The starting design was an 81-residue minibinder that laid its first strand alongside a strand of its target, a ferrous iron transporter FeoA-like domain-containing protein from Oerskovia, and rested its second helix on the neighbouring surface. All structures and binding outcomes here were computed predictions, not measurements.

Target sequence: MNLAEVPPGTHVVLTSARAGARLTPTSDVRLRELGLRPGAGVTVALRTPFGGRVVLVGRRRIALDAATVRRFETAP

Starting binder sequence: NEEDEENIVDIFINRPKGSKTEANRKLEEYIEKLVEEKGAKYDPETNVIRLPRPTEKEIVETMKKFDELLRQIEKEEAELQ

This is the structural model for those sequences.
Amino acid sequence: MNLAEVPPGTHVVLTSARAGARLTPTSDVRLRELGLRPGAGVTVALRTPFGGRVVLVGRRRIALDAATVRRFETAP
Amino acid sequence: NEEDEENIVDIFINRPKGSKTEANRKLEEYIEKLVEEKGAKYDPETNVIRLPRPTEKEIVETMKKFDELLRQIEKEEAELQ
Repeated sequence: MNLAEVPPGTHVVLTSARAGARLTPTSDVRLRELGLRPGAGVTVALRTPFGGRVVLVGRRRIALDAATVRRFETAP
Repeated sequence: NEEDEENIVDIFINRPKGSKTEANRKLEEYIEKLVEEKGAKYDPETNVIRLPRPTEKEIVETMKKFDELLRQIEKEEAELQ
């Protein structure tokens, strides 16, 4: 299930992340450093306009735009 | 502070490095305003903005503005090709 399909209040585990449309390997590294990596538990806390999300990862709240959200696959 | 960490929202800015678009310049101006007016902290190494204790309304407004500018950056970058 893509992270964009996860309802608010739902806890999921990230299973994979695809690279962004731009050639920005550094942004993939930065997302992993924030805790957004395969095996991480995340909870969707809030929807923002245009498909963005605020997610809980560990003790952090991280706001992501829709394109970034769509890069992540999840499992229960 | 521990309370600040628990109430912080980190905004990941998904933008291309070194963009020379007008939209990117406006994005940088907006970041400066958030730092000055909202007490935000910008980390250029991670390209993350920390908002201390934002209200839900502030999160939504900020993300809306970022999304508009990021979409415009993509459009202007594509036009430069």

Binder Asp10 and Phe12 paired the strands through backbone hydrogen bonds to target Arg61 and Ala63, and the Phe12 ring lay among target Leu31, Leu34 and Leu64. The binder's second helix ran past target Leu46, Thr48, Pro49 and Phe50. Each step modified the best design so far, called the reference, and only improvements were carried forward.

In step 1, introducing Phe12Met and Met63Ile decreased the predicted affinity. Methionine at 12 kept the backbone bond and target Leu31 and reached Thr26, but lost Ser27, Leu34, Leu64 and Thr68. Binder Ile63 also fell short of target Leu64. Thinner hydrophobic packing probably explained the decline, though either substitution could have caused it.

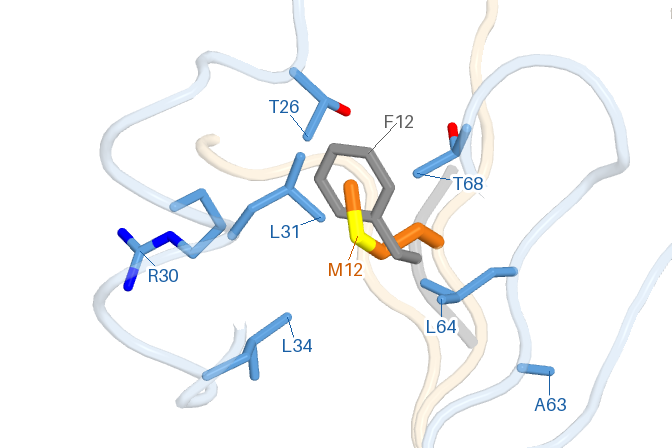
Phe12Met near target Leu31, Leu34 and Leu64, with the old side chain gray, the new one orange and target residues blue. Throughout, dashed lines are the polar contacts of just the one model drawn; some don't hold up in repeat predictions, and the text doesn't count them.

In step 2, modelled binding after Arg71Gln was on par with that of the reference. The binder's arginine had leaned against target Phe50, which the shorter glutamine only grazed, so that contact seemed to contribute little.

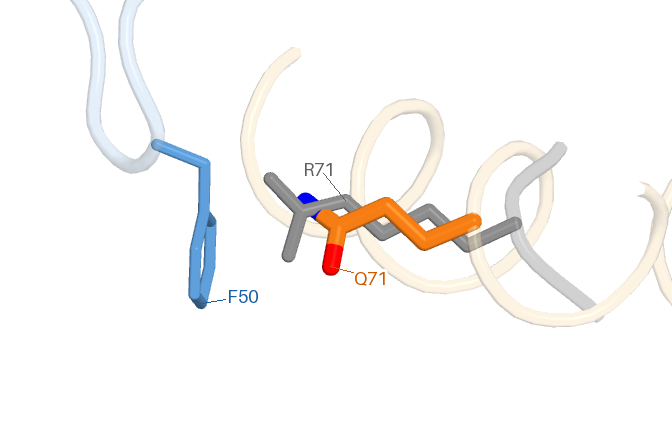
Arg71Gln beside target Phe50.

Glu5Trp, placed in the reference in step 3, left predicted binding where it was. Both side chains merely brushed target Arg59 from a binder loop, and the large ring apparently found nowhere to bury itself.

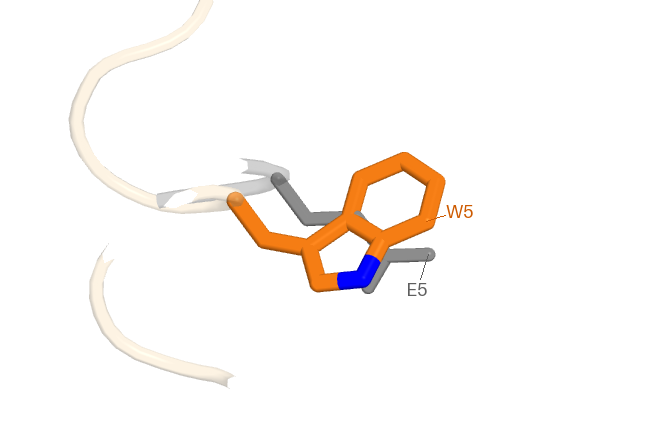
Glu5Trp, with no target residue near enough to be drawn.

Introducing Glu74Ser in step 4 left the computed affinity about the same. It removed a salt bridge between the binder's second helix and target Arg22 and offered no lasting replacement. Ion pairs compete with water, which may explain why this one was dispensable.

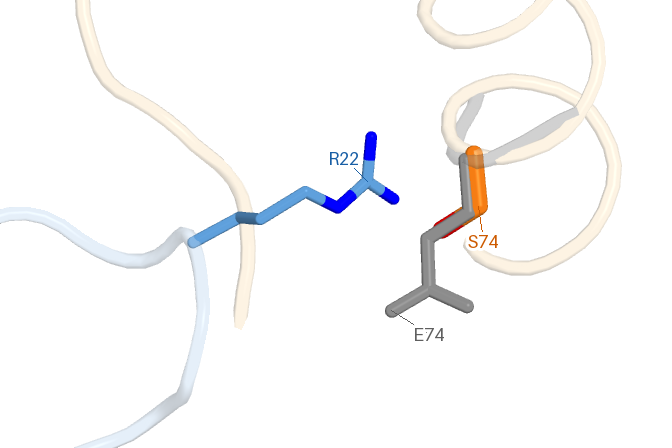
Glu74Ser beside target Arg22.

After Val60Thr in step 5, predicted binding roughly matched that of the reference. Threonine has nearly the shape of valine, and it sat against target Pro49 from the second helix just as valine had.

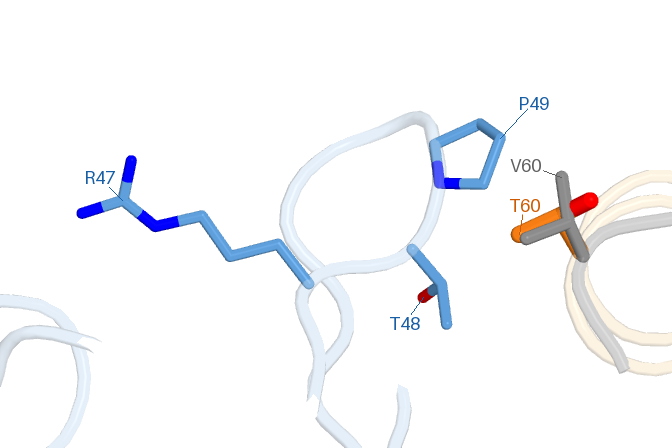
Val60Thr near target Arg47, Thr48 and Pro49.

In step 6, Asp10His shifted modelled binding favorably, giving a new reference. Aspartate had formed a salt bridge with target Arg60. Histidine instead packed against that arginine and target Leu34, with the strand pairing intact. A ring may suit this partly charged, partly greasy spot better than a carboxylate. Two indirect changes may also have helped: binder Glu5 took over the bridge to target Arg60, and binder Arg50 no longer sat near that like charge.

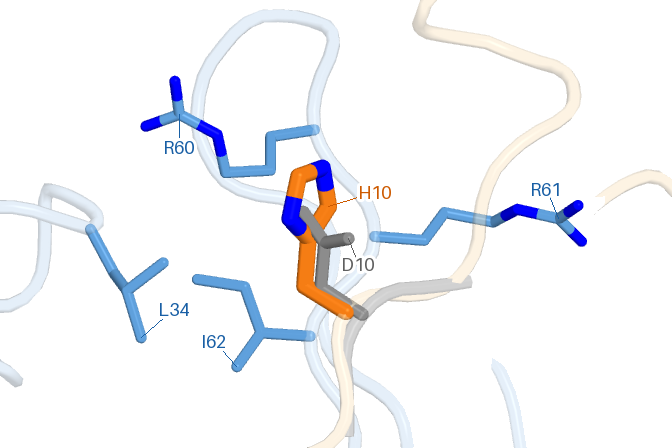
Asp10His among target Leu34, Arg60, Arg61 and Ile62.

Introducing Glu5Arg and Arg71His in step 7 increased the predicted affinity, and both were kept. Position 5 gave up its bridge to target Arg60, and position 71 lost its packing on target Phe50 and a hydrogen bond to that residue's backbone. Neither new side chain held a steady contact, although binder Lys17 settled against target Thr24. These contacts did not readily explain the gain, nor show which substitution produced it.

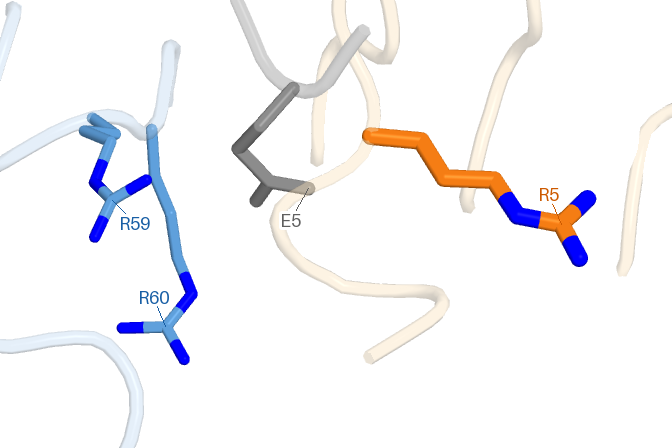
Glu5Arg near target Arg59 and Arg60.

In step 8, computed binding after Asn7Asp was worse than that of the reference. The loop asparagine had only skimmed target Arg61, and aspartate, despite its complementary charge, made no lasting contact. So small a change left the decline unexplained.

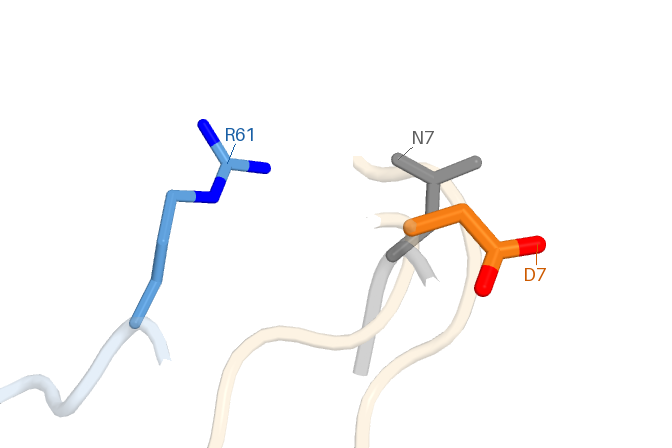
Asn7Asp beside target Arg61.

Lys17Arg and Pro54Arg, placed in binder loops in step 9, shifted predicted binding unfavorably. Position 17 lost a backbone hydrogen bond to target Arg22 and its packing on Thr24, while position 54 lost a faint touch on target Arg61. Binder Phe12 did gain target Leu64. The lost contacts, the removal of a rigid proline or extra positive charge near an arginine-rich surface could each have been responsible.

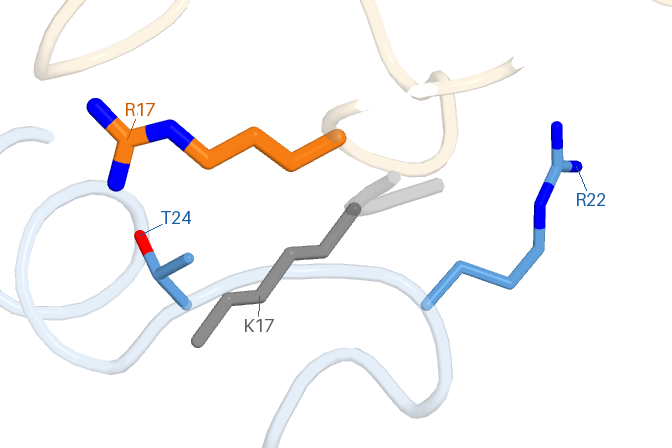
Lys17Arg near target Arg22 and Thr24.

Introducing Phe12Ile and Glu45Pro in step 10 lowered the modelled affinity. Isoleucine kept the backbone bond and target Leu31, but traded Leu23, Ser27 and Thr68 for Ile62 and Leu64 on the target's strand. Proline loosened a binder loop's contact with target Thr26. As in step 1, the result suggested that position 12 benefited from the reach of an aromatic ring, but a second substitution again clouded the inference.

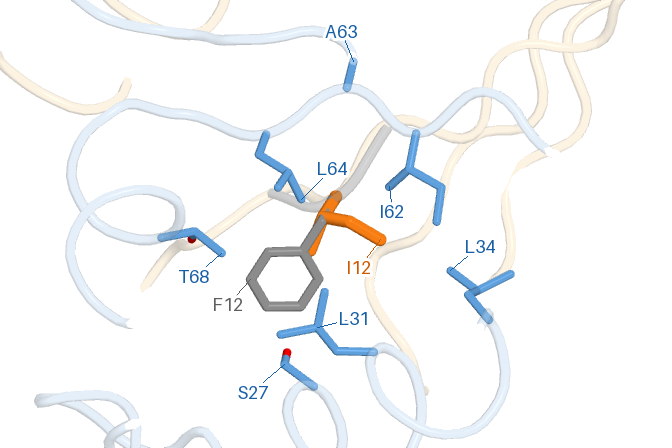
Phe12Ile among target Ser27, Leu31, Ile62, Leu64 and Thr68.

With Val9Lys in step 11, predicted binding fell below that of the reference. Valine had packed against target Arg61 from the first strand, whereas lysine hardly met it. Nearby, binder His10 came off target Arg60, and the bonds around target Asp65 rearranged. Lysine probably suffered both from facing a like charge and from favoring a strand less than valine does.

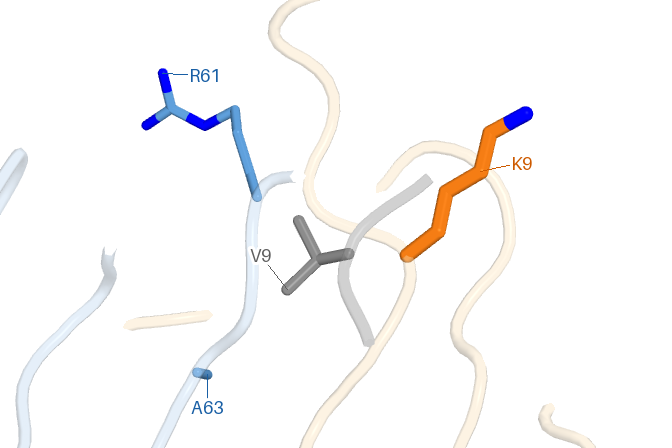
Val9Lys near target Arg61 and Ala63.

In step 12, Ile11Arg shifted computed binding sharply for the worse. Arginine still lay against target Ala63, but binder His10, Val60 and Met63 lost target Ile62, Pro49 and Leu64, respectively. New contacts with target Val54 and Thr48 did not compensate. A long, charged side chain in the middle of the pairing strand seemed to disturb the seating of both strand and helix.

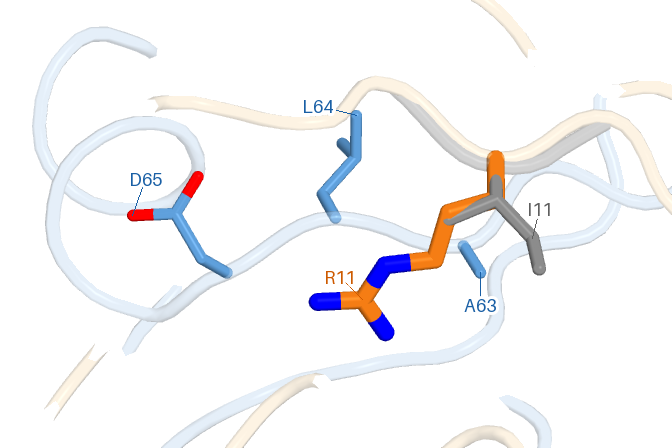
Ile11Arg beside target Ala63, Leu64 and Asp65.

Introducing Asn7Tyr in step 13 decreased the predicted affinity. Tyrosine made fuller contact with target Arg61, while binder Pro16 slipped off target Arg22. Since aspartate had also done worse here, asparagine may have mattered more for the shape of its loop than for touching the target.

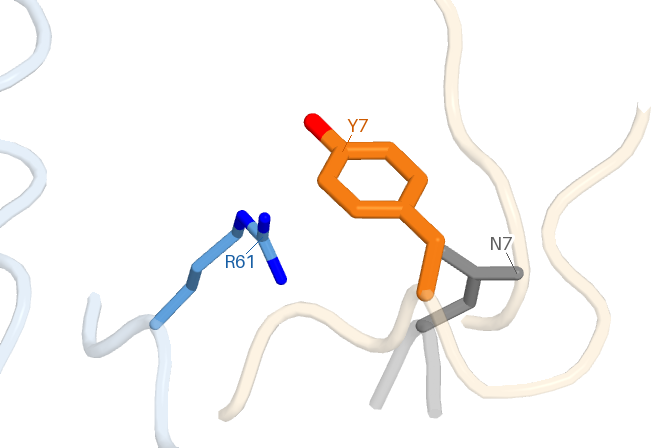
Asn7Tyr beside target Arg61.

In step 14, modelled binding after Val48Phe was level with that of the reference, so valine stayed. From the third strand, phenylalanine pressed on target Arg30, Leu31 and Leu34, a patch valine had scarcely reached. Other contacts shifted both ways: binder Phe12 and Asp67 gained some, while His10 lost target Arg60 and binder Asn14 lost target Asp65. The gains and losses may have cancelled.

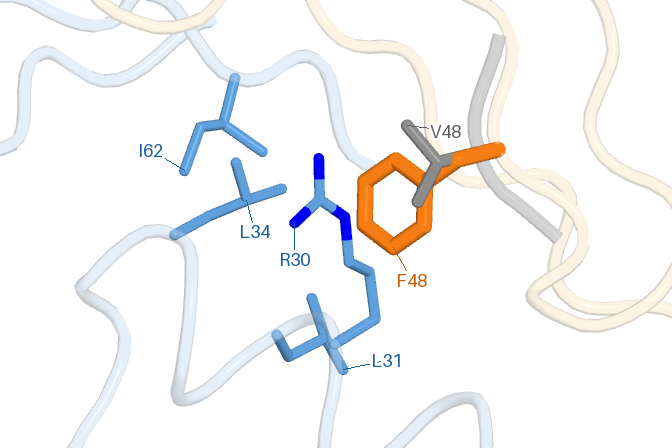
Val48Phe near target Arg30, Leu31 and Leu34.

Asn14Tyr and Asp67Glu, placed in the reference in step 15, shifted predicted binding favorably and were carried forward. Asparagine, in the loop after the first strand, had engaged only target Asp65. Tyrosine spread across target Gly20, Leu23, Ala67 and Arg71, hydrogen-bonded to the backbone of Ala21 and held Asp65 through its own backbone.

On the second helix, the longer Glu67 kept target Phe50 and reached Asp65 and Ala66, bonding to the latter's backbone despite the like charge next door. Binder Met63 also gained target Asp65. Both substitutions enlarged the interface, so neither could take sole credit.

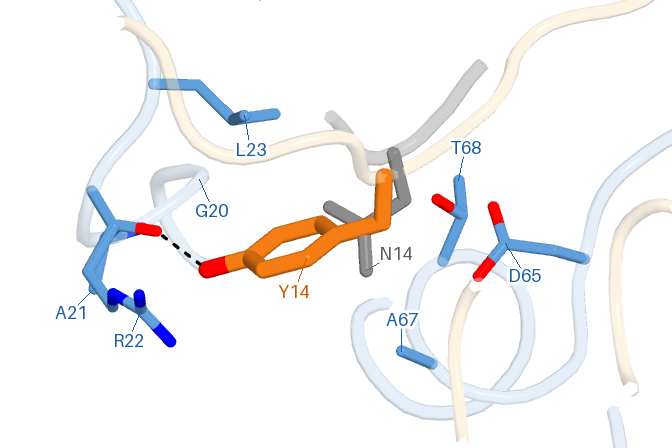
Asn14Tyr among target Gly20, Ala21, Leu23, Asp65 and Ala67.

Introducing Thr46Ile and Glu67Pro in step 16 greatly decreased the computed affinity. Loop position 46 still rested on target Arg30, but proline lost everything Glu67 had touched, and binder Tyr14 lost target Gly20 and both hydrogen bonds. Proline lacks the backbone NH that a helix relies on, making it the likelier cause, though it was not tested alone.

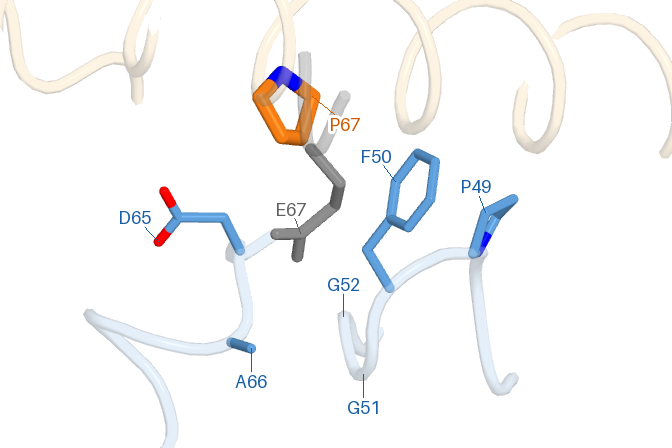
Glu67Pro near target Phe50, Asp65 and Ala66.

In step 17, predicted binding after Tyr14Phe and Arg15Phe was far worse than that of the reference. Phe14 kept target Leu23 and the backbone bond to Asp65 and picked up Arg22, but lost Gly20, Ala67, Arg71 and the bond to Ala21. Position 15 lost its slight touch on target Leu23, and binder Pro16, Glu45 and Met63 each shed a contact. The tyrosine hydroxyl may have anchored the ring, but harm from Phe15 could not be excluded.

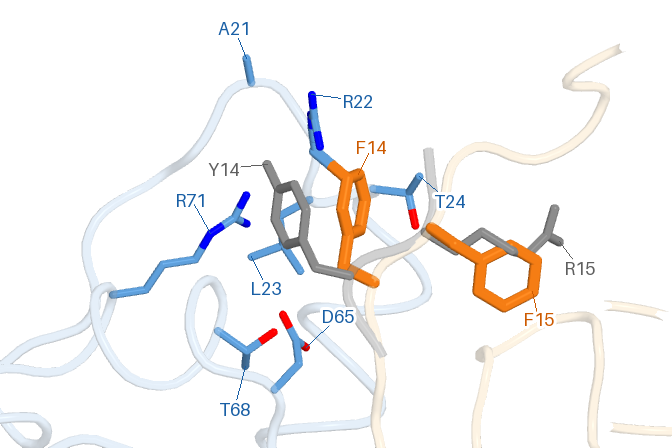
Tyr14Phe and Arg15Phe near target Ala21, Arg22, Leu23 and Asp65.

The best design was therefore the one from step 15, carrying Glu5Arg, Asp10His, Asn14Tyr, Asp67Glu and Arg71His. Its predicted binding was far better than that of the starting design, and its interface was modelled with confidence.

Final binder sequence: NEEDRENIVHIFIYRPKGSKTEANRKLEEYIEKLVEEKGAKYDPETNVIRLPRPTEKEIVETMKKFEELLHQIEKEEAELQ

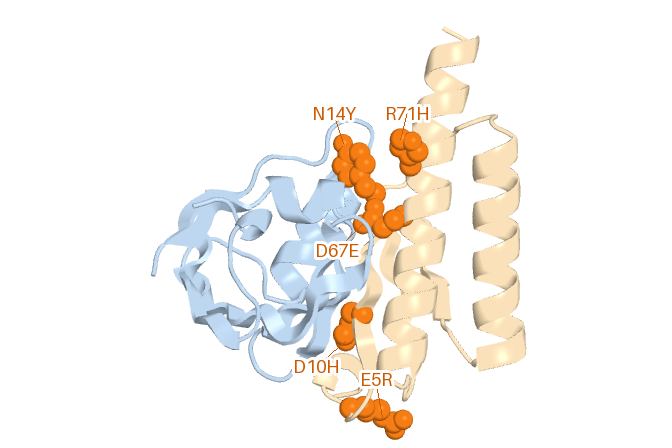
The final complex, with the target pale blue, the binder pale orange and side chains that differ from the start as orange spheres.

Against this target, the predictions favored a binder strand paired with target Arg61 to Ala63, carrying branched hydrophobic residues at 9 and 11, histidine rather than aspartate at 10, and probably phenylalanine at 12 to cover the patch around target Leu31. They also favored, as a pair, tyrosine at 14 and glutamate at 67, each long enough to hydrogen-bond to the target's backbone. Along the second helix, valine or threonine served at 60 and methionine at 63 packed against target Thr48 and Leu64, while the contacts from binder 71 and 74 were dispensable. Extra aromatic bulk at 5 or 48 brought no gain.

The changes to avoid were positive side chains at 9 or 11 and aspartate or tyrosine in place of Asn7. On the weaker evidence of paired substitutions, the predictions also disfavored losing the ring at 12 or the hydroxyl at 14, arginines at 17 and 54, and proline within the second helix.